Substitutions in a nanobody directed at a MarR family regulator

The target is a DNA-binding MarR family transcriptional regulator from Novosphingobium.

Target sequence: MASDAAPPATIEALEAQLSYLINRLASHGQSRLGAMLKQSGASLIVLRTLSVLHIEGGLTINEIAERTFSEQSKASRTIDSMVAAGLVERHTPDNDLRRREVVLTQAGRKLLLDCWPQMELFNALVCKGISEEDLATTRRVLMAMTANLRP

Starting nanobody, numbered sequentially along the chain, as is the target: QVQLVESGGGLVQAGDSLRLSCAASGRTNINGAMGWFRQALGKEREFVAVINLRRGSTYYTDSVKGRFTISRDNAKNTVYLQMNSLKPEDTAVYYCARFLGGPFSRSFRGEIEAYWGQGTQVTVSS

This is the structural model for those sequences.
Amino acid sequence: MASDAAPPATIEALEAQLSYLINRLASHGQSRLGAMLKQSGASLIVLRTLSVLHIEGGLTINEIAERTFSEQSKASRTIDSMVAAGLVERHTPDNDLRRREVVLTQAGRKLLLDCWPQMELFNALVCKGISEEDLATTRRVLMAMTANLRP
Amino acid sequence: QVQLVESGGGLVQAGDSLRLSCAASGRTNINGAMGWFRQALGKEREFVAVINLRRGSTYYTDSVKGRFTISRDNAKNTVYLQMNSLKPEDTAVYYCARFLGGPFSRSFRGEIEAYWGQGTQVTVSS
């Protein structure tokens, strides 16, 4: 297929580009999930942070930023607010006194578990009417695209 | 499903050492943490030590710092508690716990959802 340096000629062609579709899906998904989580009192960044800490048990702010795909400064401000709300704590491991870890509290774990049914409903909404075969292909392709963008 | 088997408990004299082992079986991975809690007769279960399985970060209750060392062997899905300079107040049933995620806080009191072993008795005579 020959390379075409020209921009798409129509709005429809522009909006059909995979990069455009991915960004639009992310934008709509974040808006919809944010609305669904409003009654639970959690923002998307808070929920992502709780999720990675639940799995990992403790992470530095830089590691949280990496795992939640956020800037370090935003991750730091998010952690400050989560500490004030009693959802996480800062700890220093006894075998590494220079490491500053963020860990879940019982309240943070409770919030994650309270929100998880809404996460399941959101995932079901996004996948509605799509075959298991297409979903499997979509996962594989999205992971491959993401890998192509890693440094 | 995860099952935990503790071993290494026993009766020793003050000043002695013991090494506890906890082998995890079933579907396991290196996410989350494993650790030890203990319960003396008539008392609440209390936190002793925990290790983050992926990173190796350790955390101890104050009364055991410097005397107890927790370690892991991820290839064997096993954690160990080396207990040196044992004191009569260390007498308790020691339980291994496996946490599939947080919390990993100094303030937790054994109320978190975890898989638990059956316990092993450690008795330290004066």
């Amino acid at each position: 297929m020959a390379s075409d340096a020209a921009p798409p000629a129509t709005i429809e062609a522009l909006e059909a580009q995979l990069s455009y579709l991915i960004n639009r899906l992310a934008s709509h998904g974040q808006s919809r999930l944010g609305a669904m989580l409003k009654q639970s009192g959690a923002s998307l960044i808070v929920l992502r942070t709780l999720s990675v800490l639940h799995i990992e048990g403790g992470l530095t702010i830089n590691e949280i930023a990496e795992r939640t795909f956020s800037e370090q400064s935003k991750a730091s401000r998010t952690i400050d607010s989560m500490v004030a709300a009693g959802l996480v704590e800062r700890h220093t491991p006894d075998n590494d006194l220079r490491r500053r870890e963020v860990v879940l509290t019982q309240a943070g774990r409770k919030l994650l578990l309270d929100c998880w049914p809404q996460m399941e409903l959101f995932n079901a909404l996004v996948c509605k009417g799509i075959s298991e075969e297409d979903l499997a292909t979509t996962r594989r392709v999205l992971m491959a695209m993401t890998a192509n963008l890693r440094p | 499903q995860v099952q935990l088997v503790e071993s290494g408990g026993g009766l020793v004299q003050a000043g002695d050492s013991l090494r506890l082992s906890c082998a995890a079986s079933g579907r396991t991975n290196i996410n989350g943490a494993m650790g030890w809690f203990r319960q003396a007769l008539g008392k609440e279960r209390e936190f002793v030590a925990v290790i983050n399985l992926r990173r190796g970060s350790t955390y101890y209750t104050d009364s055991v710092k410097g005397r107890f060392t927790i370690s892991r062997d991820n290839a064997k899905n096993t954690v160990y508690l080396q207990m040196n300079s044992l004191k009569p107040e260390d007498t308790a049933v020691y339980y291994c716990a496996r946490f599939l995620g947080g919390p990993f806080s100094r303030s937790f009191r054994g109320e978190i959802e975890a898989y638990w072993g059956q316990g092993t008795q450690v008795t330290v005579s004066s």

All structures and changes in binding described here were predicted by computation, and none was measured.

Mutant 1. For R55I with S105Y, the predicted effect on binding was a loss relative to the starting design, our first baseline. In CDR2, R55 had formed a salt bridge with the target's E63 and lain against its R99, despite the nearby positive charges of R99 and R67. S105, in CDR3, had only grazed the target's E89, V103 and L104. Isoleucine cannot keep the salt bridge and tyrosine needs far more room than serine, but the mutant could not be placed reliably, and neither substitution could be singled out.

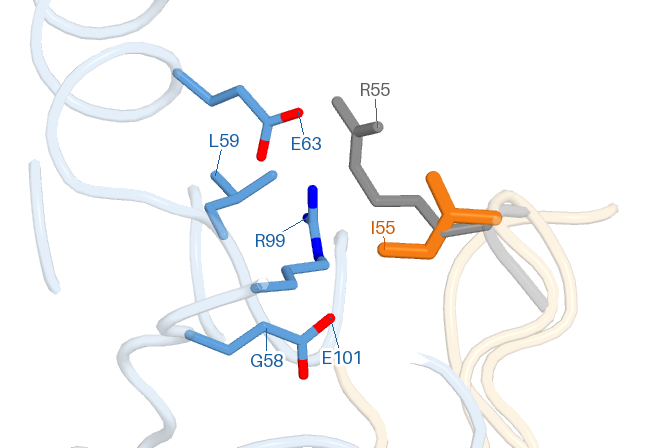
R55I overlaid on the earlier pose near the target's E63 and R99, with the old side chain in gray, the new one in orange and target residues in blue. Throughout, dashed lines are the polar contacts of just the one model drawn; some don't hold up in repeat predictions, and the text doesn't count them.

Mutant 2. Under P103Y, predicted affinity went down. The CDR3 proline had made no consistent contact with the target, and the tyrosine mutant had no dependable binding geometry, so the contacts offered no explanation. We kept the baseline.

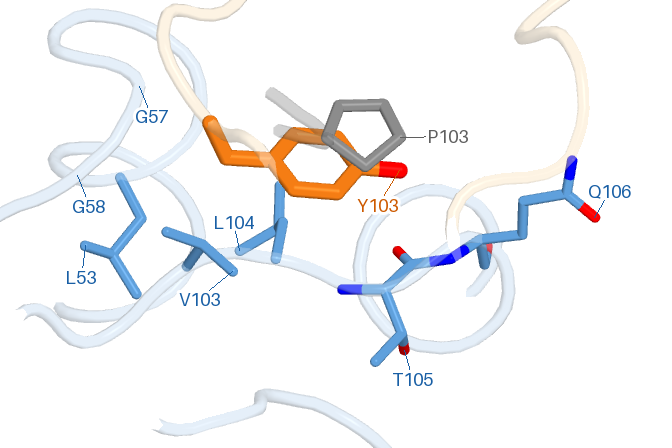
P103Y overlaid on the earlier pose, near the target's L53, G57, V103 and L104.

Mutant 3. Given R55Y, the nanobody was expected to fall short of the baseline. The model gave no trustworthy placement for it. Tyrosine is large and can hydrogen-bond, but it lacks the charge that paired R55 with the target's E63. Losing that pairing probably cost more than was gained by relieving repulsion from the target's R67 and R99.

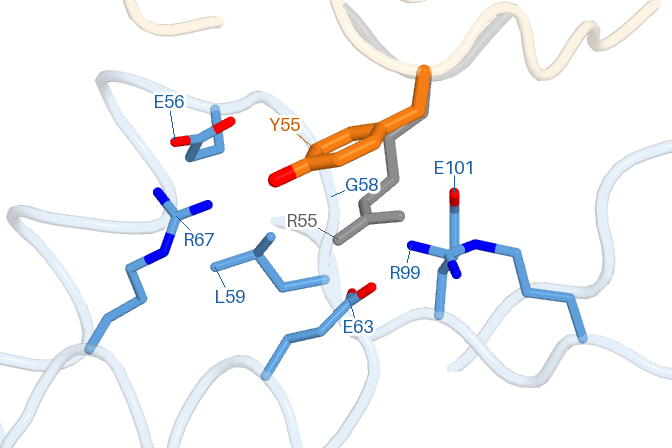
R55Y overlaid on the earlier pose, among the target's E56, E63, R67 and R99.

Mutant 4. As far as binding went, R106V was predicted to be detrimental. This CDR3 arginine had no persistent partner on the target, yet with valine the complex became uncertain. An effect on the loop's conformation was possible, though the contacts did not show one. The starting design remained the baseline.

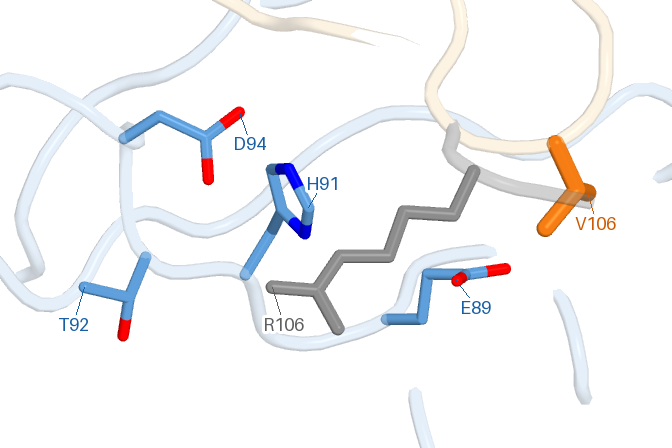
R106V beside the target's E89, H91, T92 and D94.

Mutant 5. With N52R built into CDR2, the nanobody was predicted to be a tighter partner. The asparagine had hydrogen-bonded to the backbone of the target's E56. Arginine instead lay along the target's G57 and G58, hydrogen-bonded to the G57 backbone and reached E101, on a strand, to form a salt bridge. Glycines leave the backbone exposed, which plausibly suited a long side chain with a flat, charged tip. This mutant became the baseline.

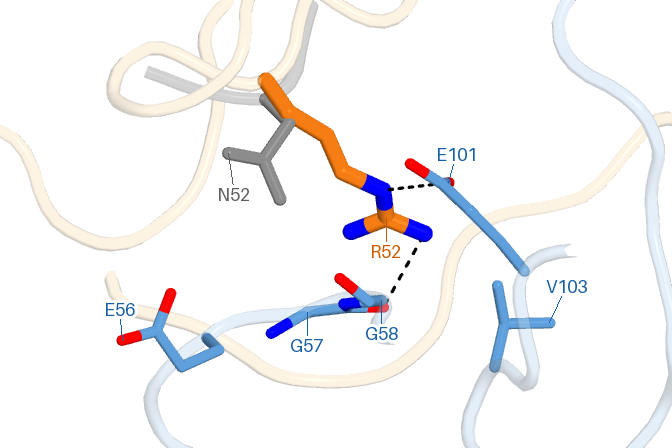
N52R with the target's E56, G57, G58 and E101.

Mutant 6. For R52K, the prediction was a large loss of binding. Lysine kept the positive charge, but no convincing complex emerged. Charge alone therefore seemed insufficient: arginine's longer reach and broad guanidinium group may be what let it cover the target's G57 and G58 while engaging E101. R52 stayed.

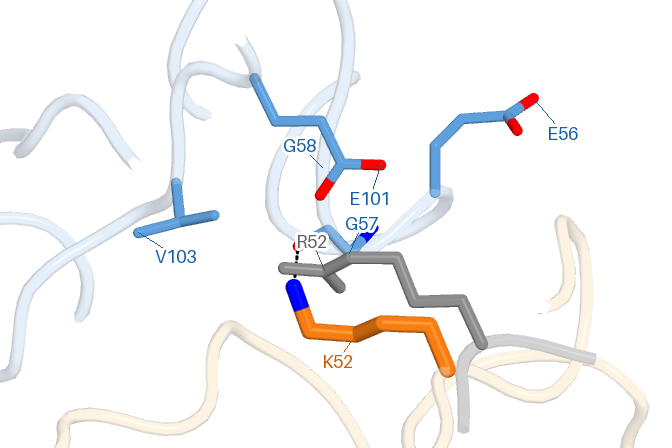
R52K near the target's G57, G58 and E101.

Mutant 7. Under R54K, computed affinity held roughly steady. In the baseline, this CDR2 arginine had a salt bridge to the target's E56. The lysine lacked it and sat near the like-charged R67 of the target, while the nanobody's R52 lost its packing against G58. That these changes cost so little suggested that the salt bridge from position 54 was dispensable. The substitution was not carried forward.

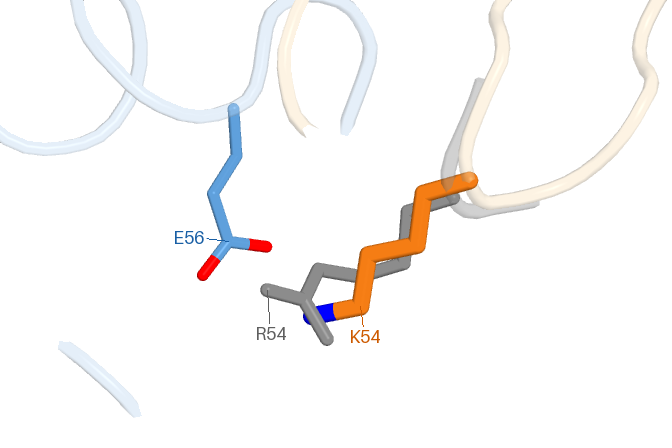
R54K with the target's E56.

Mutant 8. Given G102L, the nanobody was expected to bind far less well than the baseline. G102, in CDR3, had formed a backbone-to-backbone hydrogen bond with H54 on a target helix, and the leucine mutant could not be positioned with any assurance. So close an approach may leave no room for a side chain, or may need a backbone conformation that glycine adopts most easily.

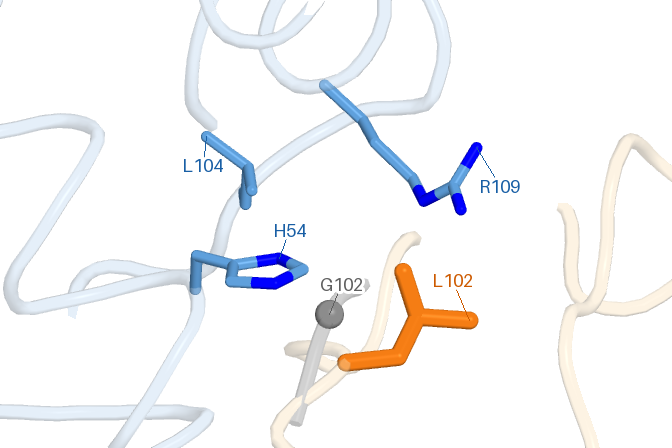
G102L overlaid on the earlier pose, near the target's H54, L104 and R109.

Mutant 9. The pair R54Y and R55H was predicted to be strongly detrimental to binding. The nanobody's R54 had paired with the target's E56, and its R55 had both rested against and paired with E63. Tyrosine is neutral and histidine mostly so, leaving neither well suited to those carboxylates. The mutant had no reliable placement. The result echoed the earlier replacements of R55, although the two substitutions could not be separated.

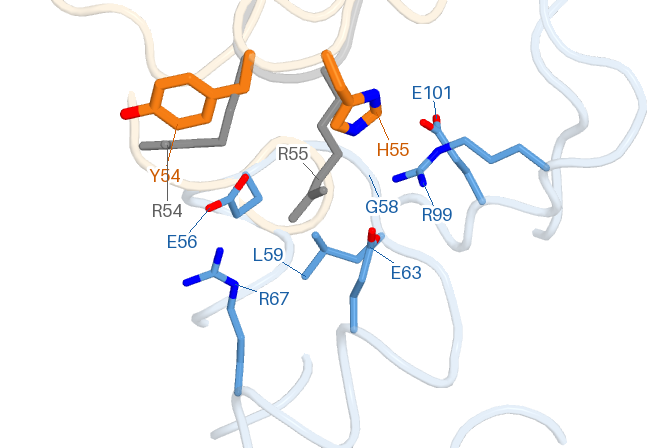
R54Y and R55H overlaid on the earlier pose, near the target's E56, E63, R67 and R99.

Mutant 10. With R106P engineered into CDR3, the model made the nanobody a tighter partner. Arginine had only brushed H91 on a target strand, whereas the proline ring settled against it. Proline also restricts the backbone, and since valine had done poorly here in the starting design, loop shape may have mattered more than hydrophobicity. The baseline now carried N52R and R106P.

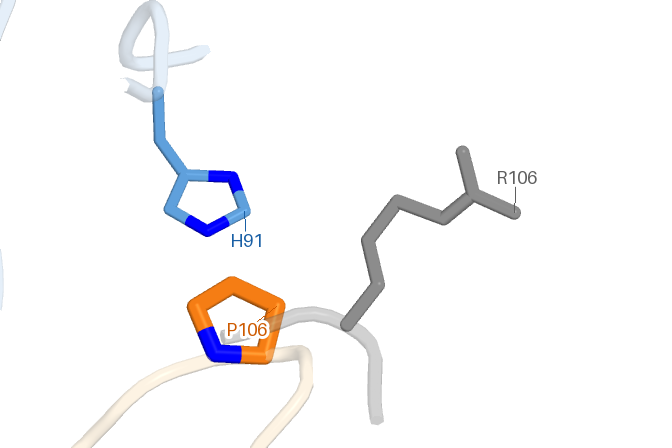
R106P beside the target's H91.

Mutant 11. For G32L with Y59N, the computed outcome was a large loss of binding. In CDR1, leucine turned a marginal contact with the target's I55 into packing against H54 and I55. In CDR2, Y59 had stretched across the target's H91, T92 and P93 and hydrogen-bonded to E101; asparagine traded all this for hydrogen bonds to H91 and the T92 backbone. Elsewhere, the nanobody's E111 backbone gained a hydrogen bond to the target's Q106, while R52 and R55 lost their packing against G58 and E63, respectively. Removing the aromatic ring was a plausible cause, but the leucine could also have shifted the fit. Neither substitution was kept.

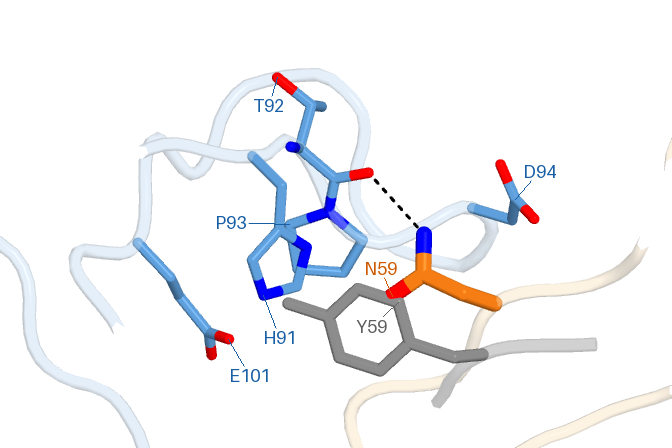
Y59N with the target's H91, T92, P93 and E101.

Mutant 12. Under T58L, predicted affinity was essentially unchanged. Leucine gave up this CDR2 threonine's side-chain hydrogen bond to the target's N95, but kept the packing against N95 and the main-chain hydrogen bonds to D94 and N95. The nanobody's S105 gained a hydrogen bond to the target's E89, and R55 lost its packing against E63. Position 58 appeared to work mainly through its backbone, with the hydroxyl optional. The baseline stood.

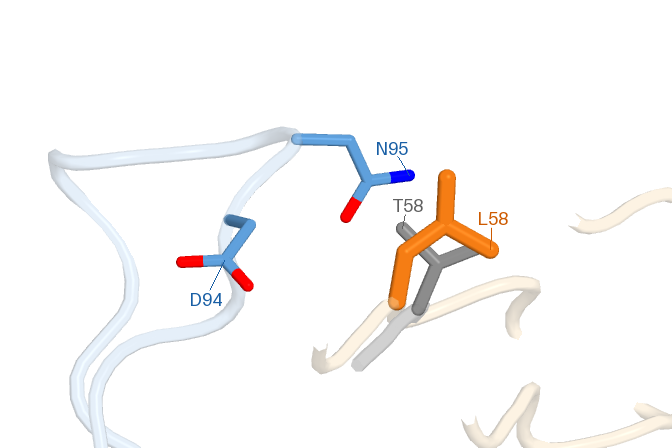
T58L against the target's D94 and N95.

Mutant 13. Given the reversion R52N, the nanobody was expected to fall below the baseline. The asparagine only skimmed the target's E56, G57 and G58, and the salt bridge to E101 was gone. Packing was also lost between the nanobody's R55 and the target's E63, between Y59 and T92, and between P103 and L104. Arginine thus seemed to help seat both CDR2 and CDR3, and we retained it.

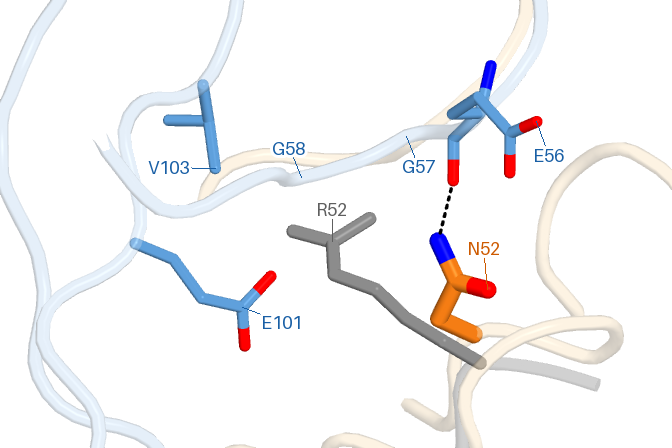
R52N near the target's E56, G57, G58 and E101.

Mutant 14. As far as binding was concerned, M34T was predicted to be about neutral. Neither methionine nor threonine at this CDR1 position made lasting contact with the target. The side chain here usually points into a nanobody's core, so the result said little about folding stability. M34 was kept.

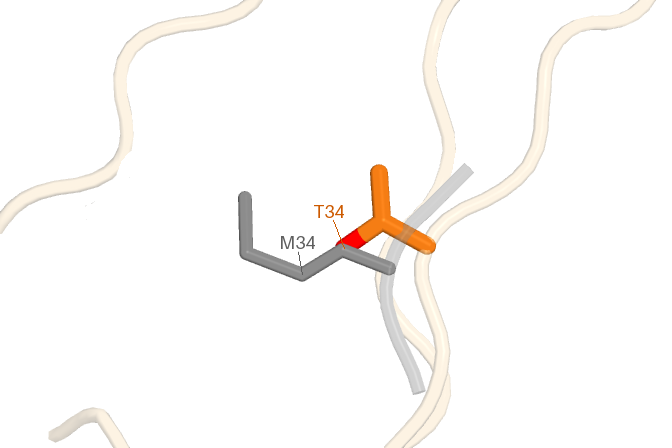
M34T, with no target residue close enough to be drawn.

Mutant 15. With P106I in CDR3, the nanobody was predicted to be a much looser partner. Proline had rested against the target's H91, and the isoleucine mutant yielded no dependable complex. As with valine, a branched hydrophobic side chain did not serve, perhaps because it lacked proline's compact shape and backbone restraint.

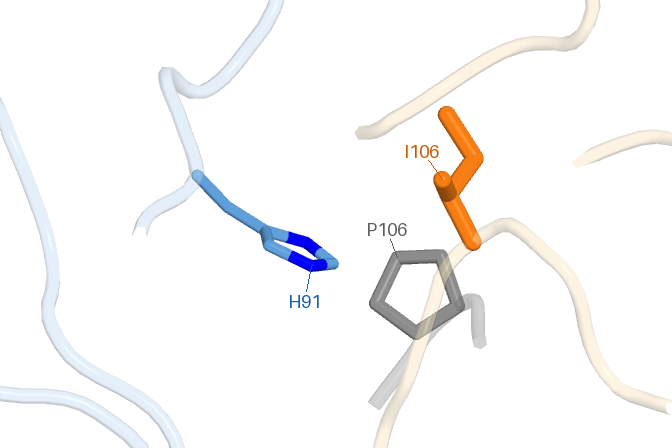
P106I beside the target's H91.

Mutant 16. For P106Y, the prediction was a large drop in binding. An aromatic ring might in principle stack with the target's H91, but the model could not place this mutant reliably. Proline had now fared better than arginine, isoleucine and tyrosine in direct comparisons, which suggested a specific geometric requirement. It stayed in the baseline.

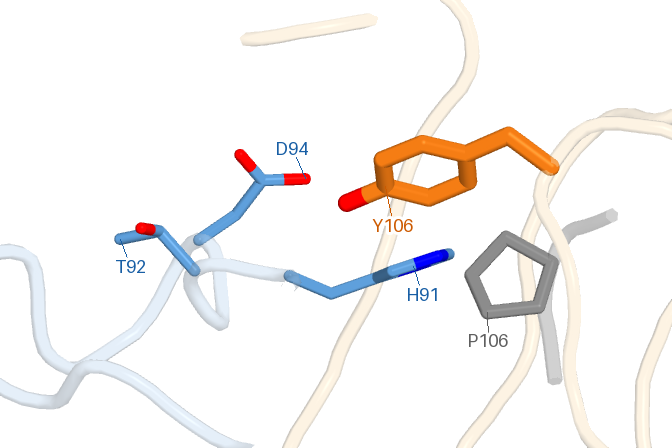
P106Y near the target's H91, T92 and D94.

Mutant 17. Under T58I with P103Y, predicted affinity went up. Like leucine, I58 lost the side-chain hydrogen bond to the target's N95 while preserving the packing against it and the backbone bonds to D94 and N95. The nanobody's S105 again gained a hydrogen bond to the target's E89. P103 by now lay against the target's H54, G57 and L104; tyrosine kept H54, gave up the other two and reached R109, both packing against it and hydrogen-bonding to it. P103Y alone had been unfavorable in the starting design, so its value may have depended on R52, P106 or I58. The new contact with R109 was an attractive explanation, but neither substitution was tested alone on this baseline. Both were carried forward.

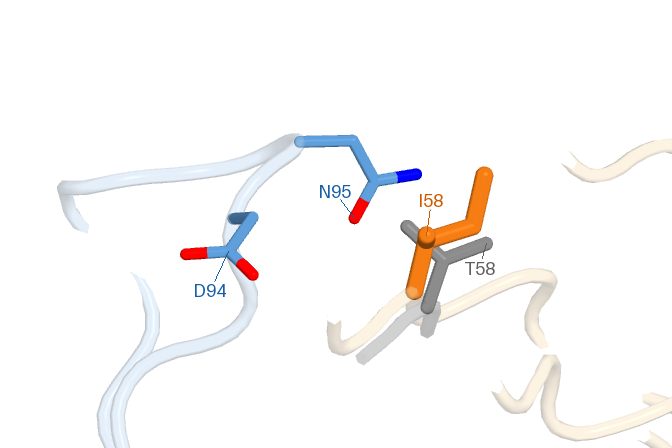
T58I against the target's D94 and N95.

Mutant 18. Given G102R, the nanobody was expected to fall far short of the baseline. The backbone hydrogen bond from position 102 to the target's H54 disappeared, and arginine made only glancing contact with H54, I55 and G57. The nanobody's N31, R52 and Y103 also lost their packing against the target's I55, G58 and H54, respectively. Together with the leucine result, this suggested that a bulky side chain, charged or not, kept CDR3 from closing on the helix. G102 was retained.

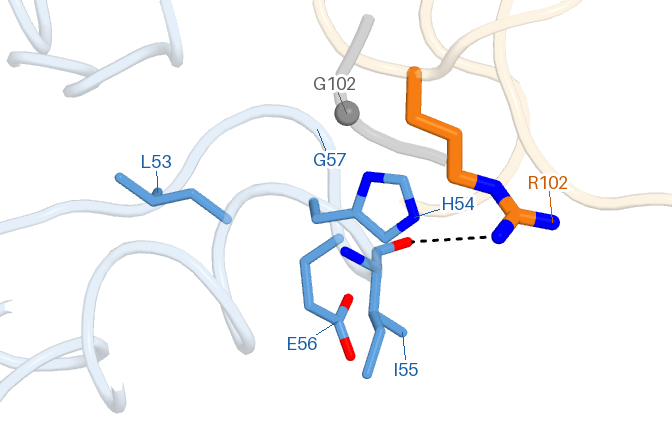
G102R beside the target's H54, I55 and G57.

The best design was mutant 17, which carried N52R, T58I, P103Y and R106P. It was predicted to bind far better than the starting nanobody, and its interface was modelled with confidence.

Final sequence: QVQLVESGGGLVQAGDSLRLSCAASGRTNINGAMGWFRQALGKEREFVAVIRLRRGSIYYTDSVKGRFTISRDNAKNTVYLQMNSLKPEDTAVYYCARFLGGYFSPSFRGEIEAYWGQGTQVTVSS

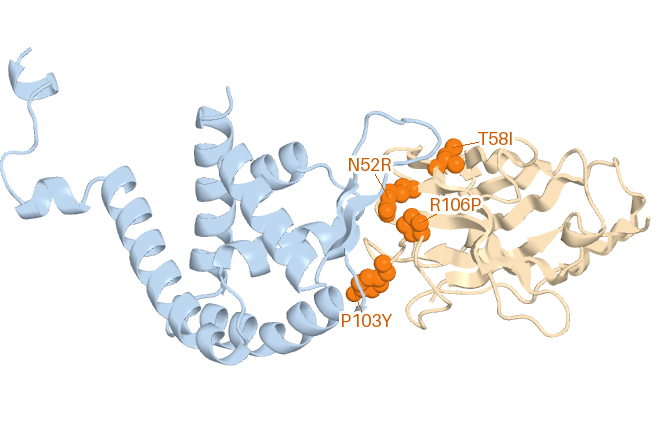
The final complex, with the target in pale blue, the nanobody in pale orange and the side chains that differ from the start as orange spheres.

For this target, the predictions favored a CDR2 with arginine at 52, lying over the target's G58 and pairing with E101, and arginine at 55, pairing with E56 and E63. The backbone of nanobody residues 56, 58 and 60 held the target's D94 and N95, supported by a salt bridge from framework K65 to D94, and position 58 accepted either threonine or an aliphatic side chain. The nanobody's S57 and Y59 covered the target's P93 and hydrogen-bonded to E101, with Y59 also spanning H91 and T92, although neither was varied alone.

In CDR3, the predictions favored glycine at 102 for a close backbone approach to the target's H54, and proline at 106 against H91. Tyrosine at 103, reaching the target's R109, was favored only in the company of the other substitutions. The nanobody's S105 and S107 hydrogen-bonded to the target's E89, its E113 paired with R109, and N31 in CDR1 lay against I55 and E56. Lysine at 54 and threonine at 34 were tolerated without benefit. The changes to avoid, on these predictions, were lysine or asparagine at 52, loss of the charge at 55, bulk at 102, and branched or aromatic side chains at 106.